# Editing a nanobody against a nicotinamidase-related amidase

The surface this nanobody covered in the models was a patchwork of loops and helices on a nicotinamidase-related amidase. One loop ran into a helix bearing nonpolar side chains, and beside them lay a more polar stretch of serine, threonine and aspartate. The structures and binding outcomes here were all predicted, and none was measured.

Target sequence: MDKTALLIIDMQKDFVLQDAPWCIAGAHVTIPIIKKVLNVFREKKLPVFHIIRHYREDGSDVELPRRERFLAGTKIVVPGTEGAEVVDELAPEDGEYVVVKQRYSAFFMTELVLLLTRLGIETVVITGTQDPNCVRATAYDAISYDYKVTLISDATSSTTDEIHRQNLRDMAGIGVELMTSDQLIEDLS

Starting nanobody: QVQLQESGGGLVQAGGSLRLSCAASGSISNAVVVGWYRQAPGKLRELVAAIQGTGVIVYADSVKGRFTISRDNAKNTVYLQMNSLKAEDTAVYYCNAEWQEGDPGISYWGQGTQVTVSS

Residues are numbered sequentially along each chain, without an antibody numbering scheme. Each trial was compared with the baseline, the best design up to that point.

## Trial 1: V32H

Swapping in V32H left the nanobody a weaker predicted binder. In CDR1, valine had rested against the target's A25 and T159. The histidine variant could not be placed reliably, so its contacts were unknown. A larger, polar ring may have suited that spot less well than compact valine.

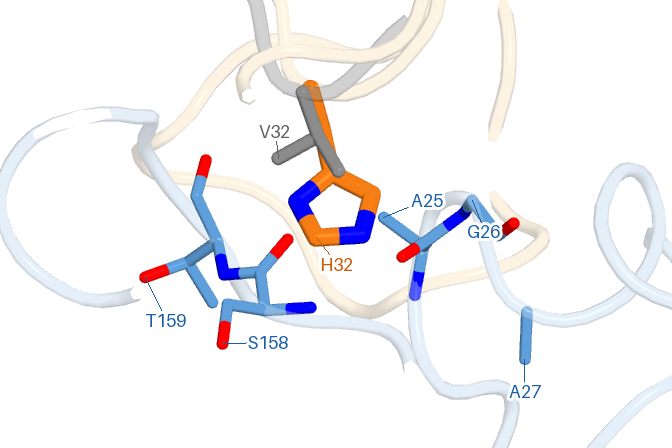
V32H laid onto the earlier pose near target A25, G26 and T159, with the old side chain gray, the new one orange and target residues blue. Dashes in these pictures mark polar contacts in a single prediction; the description keeps to bonds found in a majority of the models.

## Trial 2: V32P

With V32P, the prediction was for much looser binding. No dependable pose emerged to show what became of the packing on target A25 and T159. Proline is about valine's size, but it restricts the backbone and lacks an amide hydrogen, which may have distorted CDR1.

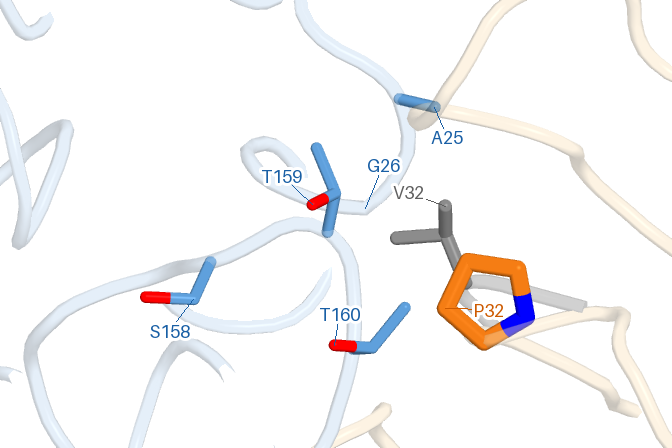
V32P laid onto the earlier pose near target A25 and T159.

## Trial 3: G53N

The G53N variant looked like a worse binder than the baseline in the model. This CDR2 glycine had made a backbone-to-backbone hydrogen bond with target D161. The variant's position was uncertain, but asparagine may have been too bulky for so close an approach.

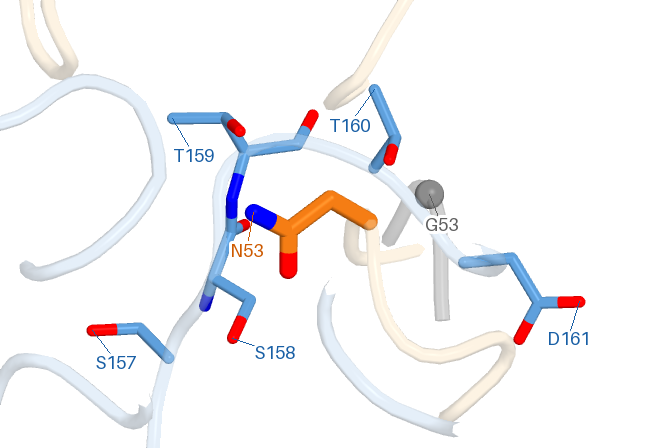
G53N laid onto the earlier pose near target T159, T160 and D161.

## Trial 4: V58I

Introducing V58I brought a decline in predicted binding. The CDR2 valine had sat against P32 and I33 on the target's helix. Isoleucine keeps the same chemistry and adds just one carbon, yet the variant found no convincing pose. Perhaps the fit left little spare room.

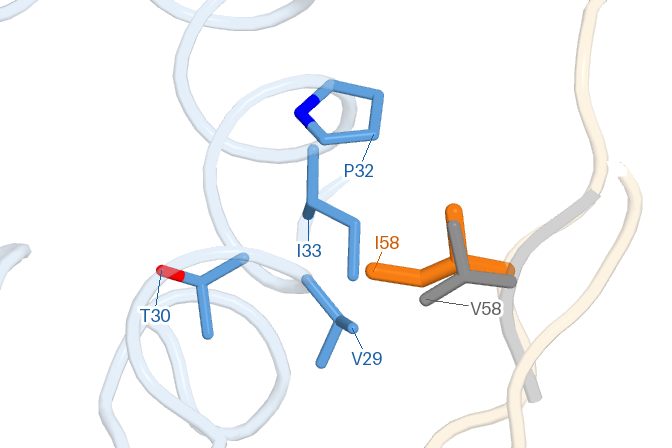
V58I laid onto the earlier pose near target P32 and I33.

## Trial 5: V56I

With V56I engineered in, the target was predicted to find the nanobody a tighter partner. This CDR2 position lay against target D154 both before and after. Elsewhere, binder E98 gained contact with target A25, while binder V58 lost contact with target P32. The longer side chain may have filled the space beside D154 better. V56I was carried forward into the new baseline.

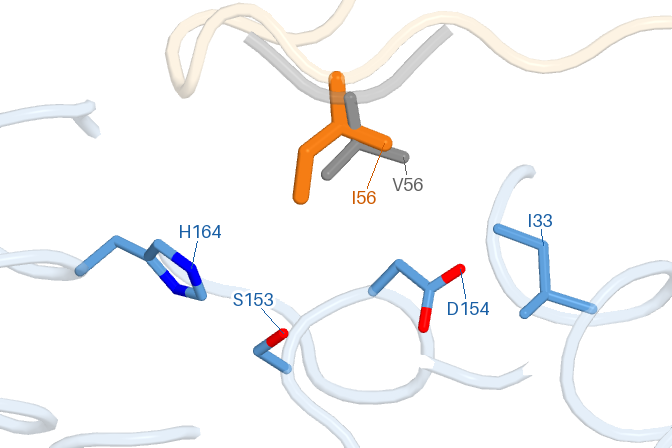
V56I with target I33, S153, D154 and H164.

## Trial 6: G105W

When G105W went ahead, the baseline remained the better predicted binder by a wide margin. This CDR3 glycine had hydrogen-bonded, backbone to backbone, with target C23. The variant had no trustworthy pose. Tryptophan's broad, rigid ring may have kept the two loops apart.

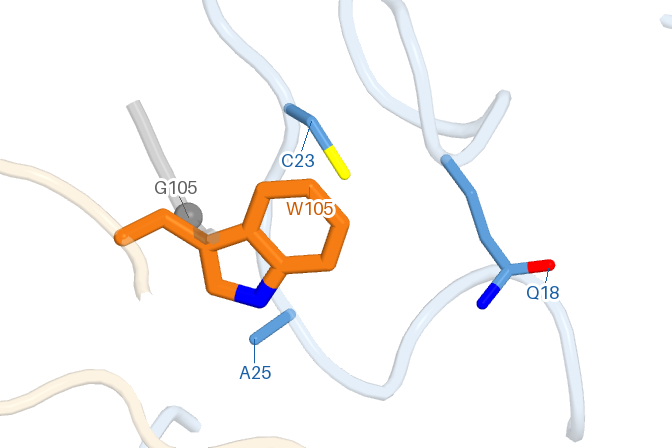
G105W with target Q18, C23 and A25.

## Trial 7: G105S

Swapping in G105S weakened predicted binding. Serine kept the backbone bond to target C23 and added packing against C23 and A25. The binder's Y37 and W109 also gained contact with target Q18, though its P104 slipped off C23. These mostly added contacts did not explain the decline, and the edit was dropped.

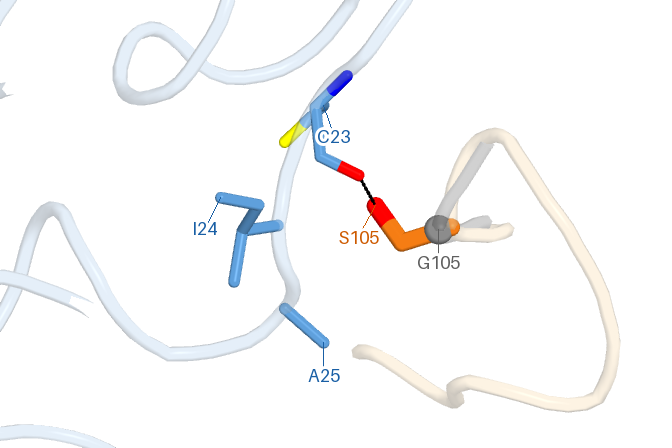
G105S with target C23, I24 and A25.

## Trial 8: G55I

With G55I, modelled binding held about steady. The CDR2 glycine had no consistent target contact, whereas isoleucine leaned on D161. Binder Q52 gained a hydrogen bond to the target's S158 backbone, and binder T54 gained hydrogen bonding to D161. In exchange, binder L47 and Q52 left target V29, and T54 left target H164. Gains and losses apparently cancelled, and the baseline stayed.

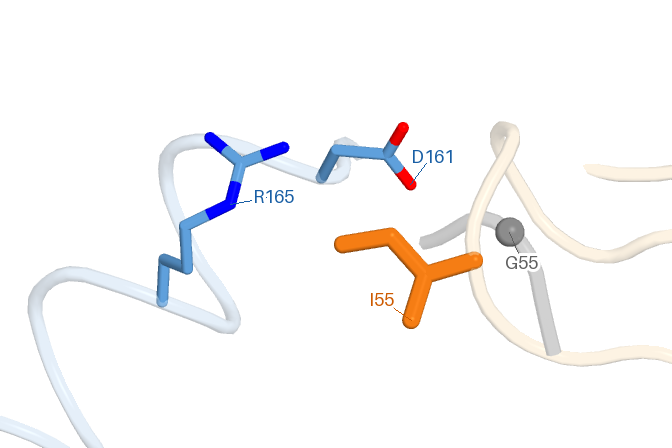
G55I with target D161 and R165.

## Trial 9: G105R

The G105R variant looked neither better nor worse as a predicted binder, and was not kept. Arginine gave up the backbone bond to target C23, but hydrogen-bonded to the Q18 backbone and lay along Q18, C23 and A25. Binder Y37, V58 and W109 gained packing, while E98 and P104 lost some.

Size alone could not account for this position, since serine had fared worse. Glycine's backbone freedom may have been useful, with flexible arginine making up for its loss by reaching a new partner.

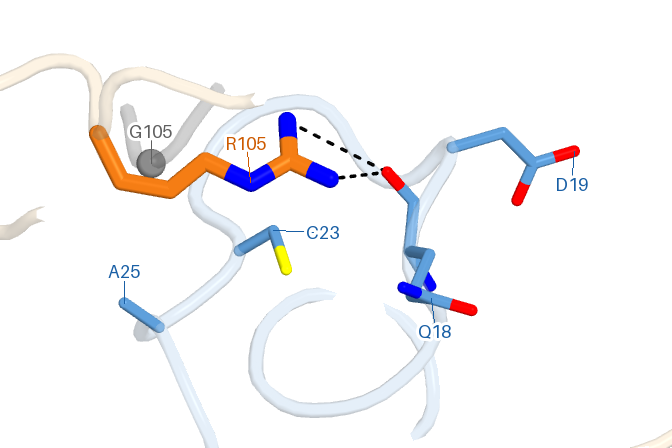
G105R with target Q18, D19, C23 and A25.

## Trial 10: T54V

Introducing T54V gave a drop in computed binding. The CDR2 threonine had nestled against target D161 and H164. Valine lost that packing and made a backbone hydrogen bond to D161, while binder E98 lost contact with target A25. The two side chains are similar in shape, so threonine's hydroxyl probably suited these polar neighbours better than a methyl group did.

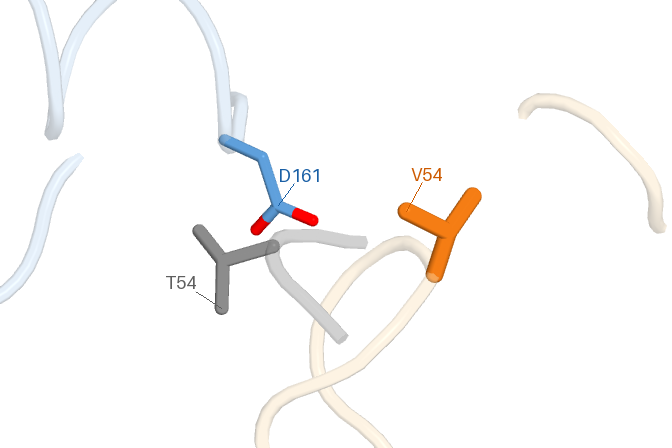
T54V near target D161, with the old binder laid onto the new pose.

## Trial 11: E98R

With E98R built in, the nanobody became a far looser partner in the prediction. The CDR3 glutamate had hydrogen-bonded to target Q18 and the G26 backbone, and rested on Q18 and A25. The variant could not be positioned with confidence. Arginine is longer, reverses the charge and donates hydrogen bonds where glutamate accepts them, any of which could have hurt.

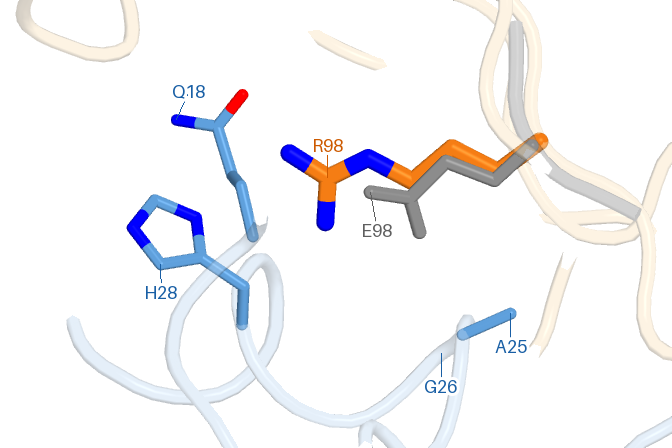
E98R with target Q18, A25, G26 and H28.

## Trial 12: G55R

Once G55R was made, the baseline was predicted to be much the better binder. Glycine had offered no lasting contact here, and the arginine variant gave no reliable pose. Because isoleucine had been tolerated, arginine's length or charge was a likelier problem than simply having a side chain, even with the target's acidic D161 nearby.

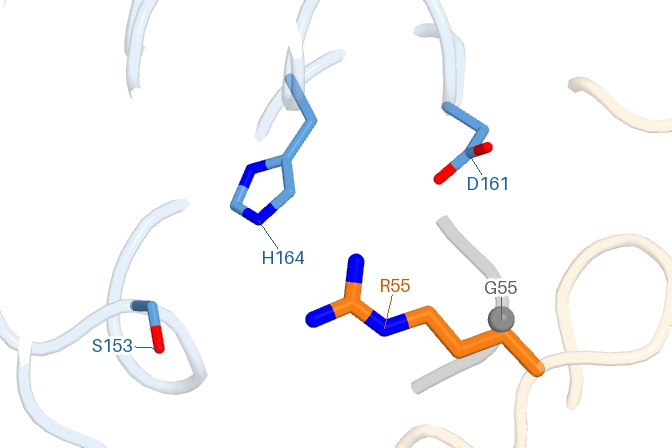
G55R laid onto the earlier pose near target S153, D161 and H164.

## Trial 13: Q100T

Swapping in Q100T left a far weaker predicted binder. In CDR3, glutamine had hydrogen-bonded to the target's A25 backbone while lying against A25 and T159. The variant's placement was unresolved, but short, branched threonine probably could not span the same distance.

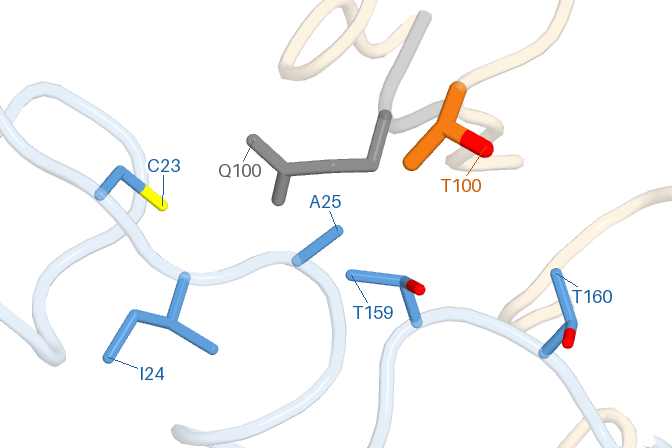
Q100T with target A25, T159 and their neighbours.

## Trial 14: Q100W

With Q100W, the model pointed to much looser binding and offered no credible pose. Tryptophan has reach, but its rigid ring would struggle to copy glutamine's fit against target A25 and T159. Together with threonine, this suggested a need for a slender side chain with a polar tip.

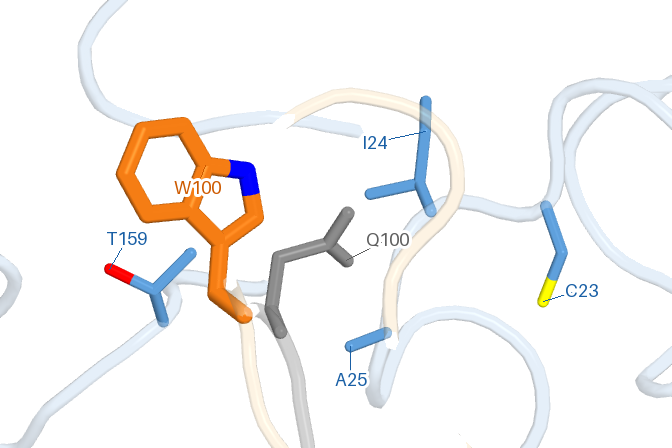
Q100W with target C23, I24, A25 and T159.

## Trial 15: E98H

The E98H variant looked far worse than the baseline in predicted binding. As with arginine, no firm pose was found. Histidine is usually neutral, so charge reversal could not explain both results. The common loss was the carboxylate, which may have been needed here for bonding to target Q18 and G26.

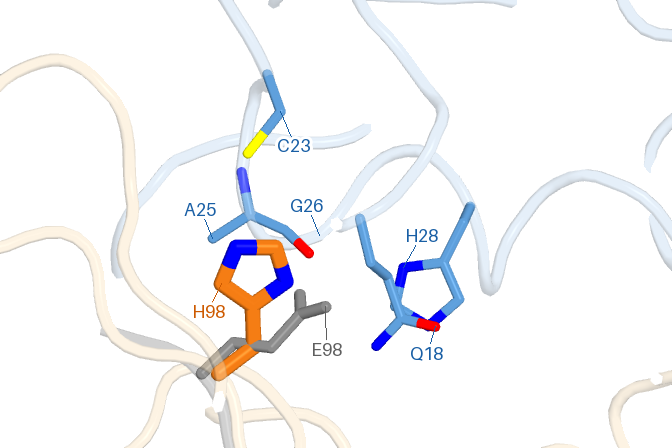
E98H with target Q18, A25, G26 and H28.

## Trial 16: G53S

Introducing G53S brought an improvement in predicted binding. In this baseline, the CDR2 glycine only grazed target D161. Serine hydrogen-bonded to the target's T159 backbone and settled against T160. A small polar group seemed to fit where the larger asparagine, tried on the starting design, had not. G53S joined V56I in the baseline.

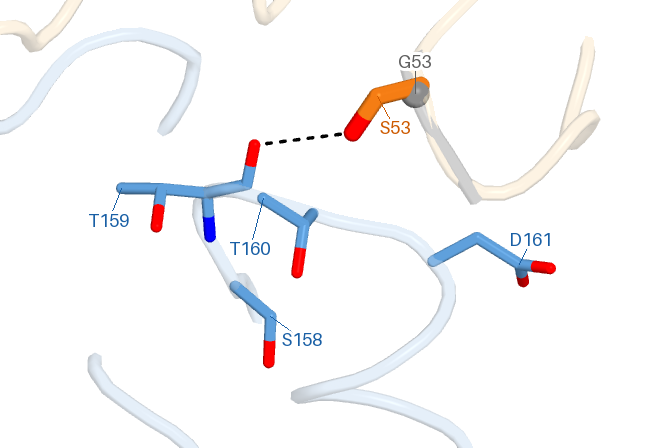
G53S with target S158, T159, T160 and D161.

## Trial 17: P104R

With P104R engineered in, the target had a tighter predicted partner. The CDR3 proline had lain against target P21, W22 and C23. Arginine traded that packing for hydrogen bonds to the backbone of D19 and A20, a plausible match between its donor-rich tip and the loop's carbonyls.

The effects spread. Binder Y37 and S107 engaged target Q18 as E98 let go of it, and binder D103 added a backbone hydrogen bond to target R69. Binder S53 lost its bond to T159. The benefit may have come from this wider rearrangement as well, and P104R was carried forward.

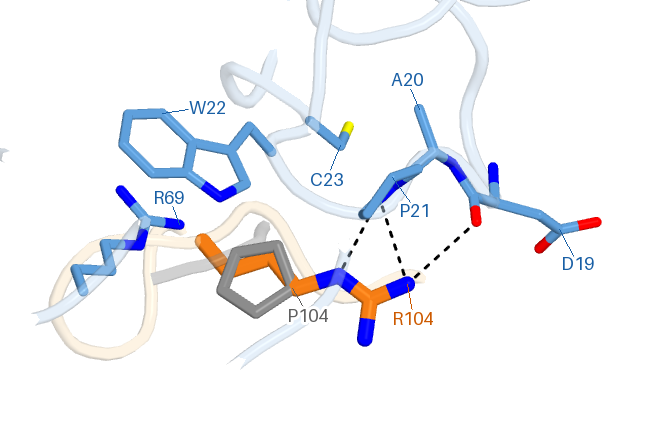
P104R with target D19, A20, P21, W22, C23 and R69.

## Trial 18: D103Q

When D103Q went ahead, the baseline was roughly matched in predicted binding. The CDR3 aspartate had formed a salt bridge with target R69. Glutamine lost it but kept the packing and backbone hydrogen bond, while binder E98 regained a bond to the target's G26 backbone. The charge pair was apparently either dispensable or compensated for. The edit was not kept.

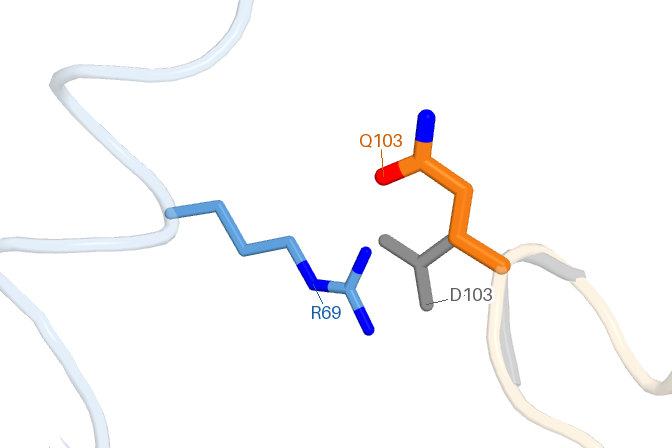
D103Q with target R69.

## The final design

The best design overall was G53S+V56I+P104R. It was predicted to bind far better than the starting nanobody, with a confidently modelled interface.

Final sequence: QVQLQESGGGLVQAGGSLRLSCAASGSISNAVVVGWYRQAPGKLRELVAAIQSTGIIVYADSVKGRFTISRDNAKNTVYLQMNSLKAEDTAVYYCNAEWQEGDRGISYWGQGTQVTVSS

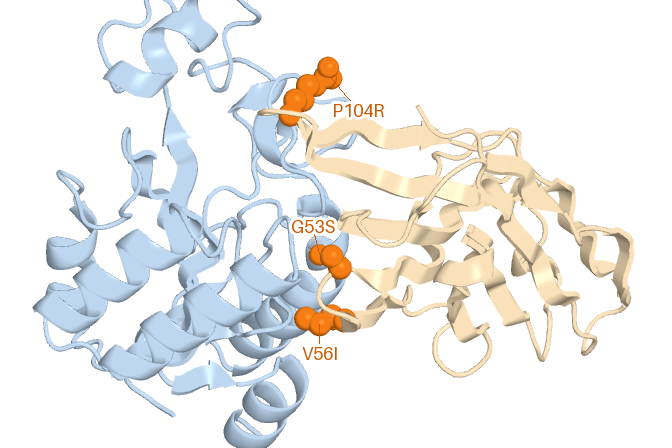
The final complex, with the target pale blue, the binder pale orange and the side chains that differ from the start as orange spheres.

## What this target wants from a binder

Around the target's A25 and T159, the predictions favored compact valine at binder position 32 and slender glutamine at 100. They preferred glutamate at 98 to arginine or histidine, although its hydrogen bonds varied between models. Along the target's D19–C23 loop, they favored arginine at binder position 104 to reach the backbone, and glycine at 105, where arginine only drew level.

In CDR2, the predictions rewarded careful sizing: small, polar serine at 53 against target T160, threonine at 54 against H164, isoleucine at 56 against D154, and valine at 58 against P32 and I33. Binder V33, L47, A50 and Q52 gathered around target V29, while Y37, N96, S107 and W109 met Q18, but none of these was edited.

The models argued against histidine or proline at binder position 32, asparagine at 53, valine at 54, arginine at 55, isoleucine at 58, threonine or tryptophan at 100, and serine or tryptophan at 105. They allowed some freedom at 55 and 103. Throughout, they favored side chains matched to the local space and polarity, and extra contacts alone did not guarantee better predicted binding.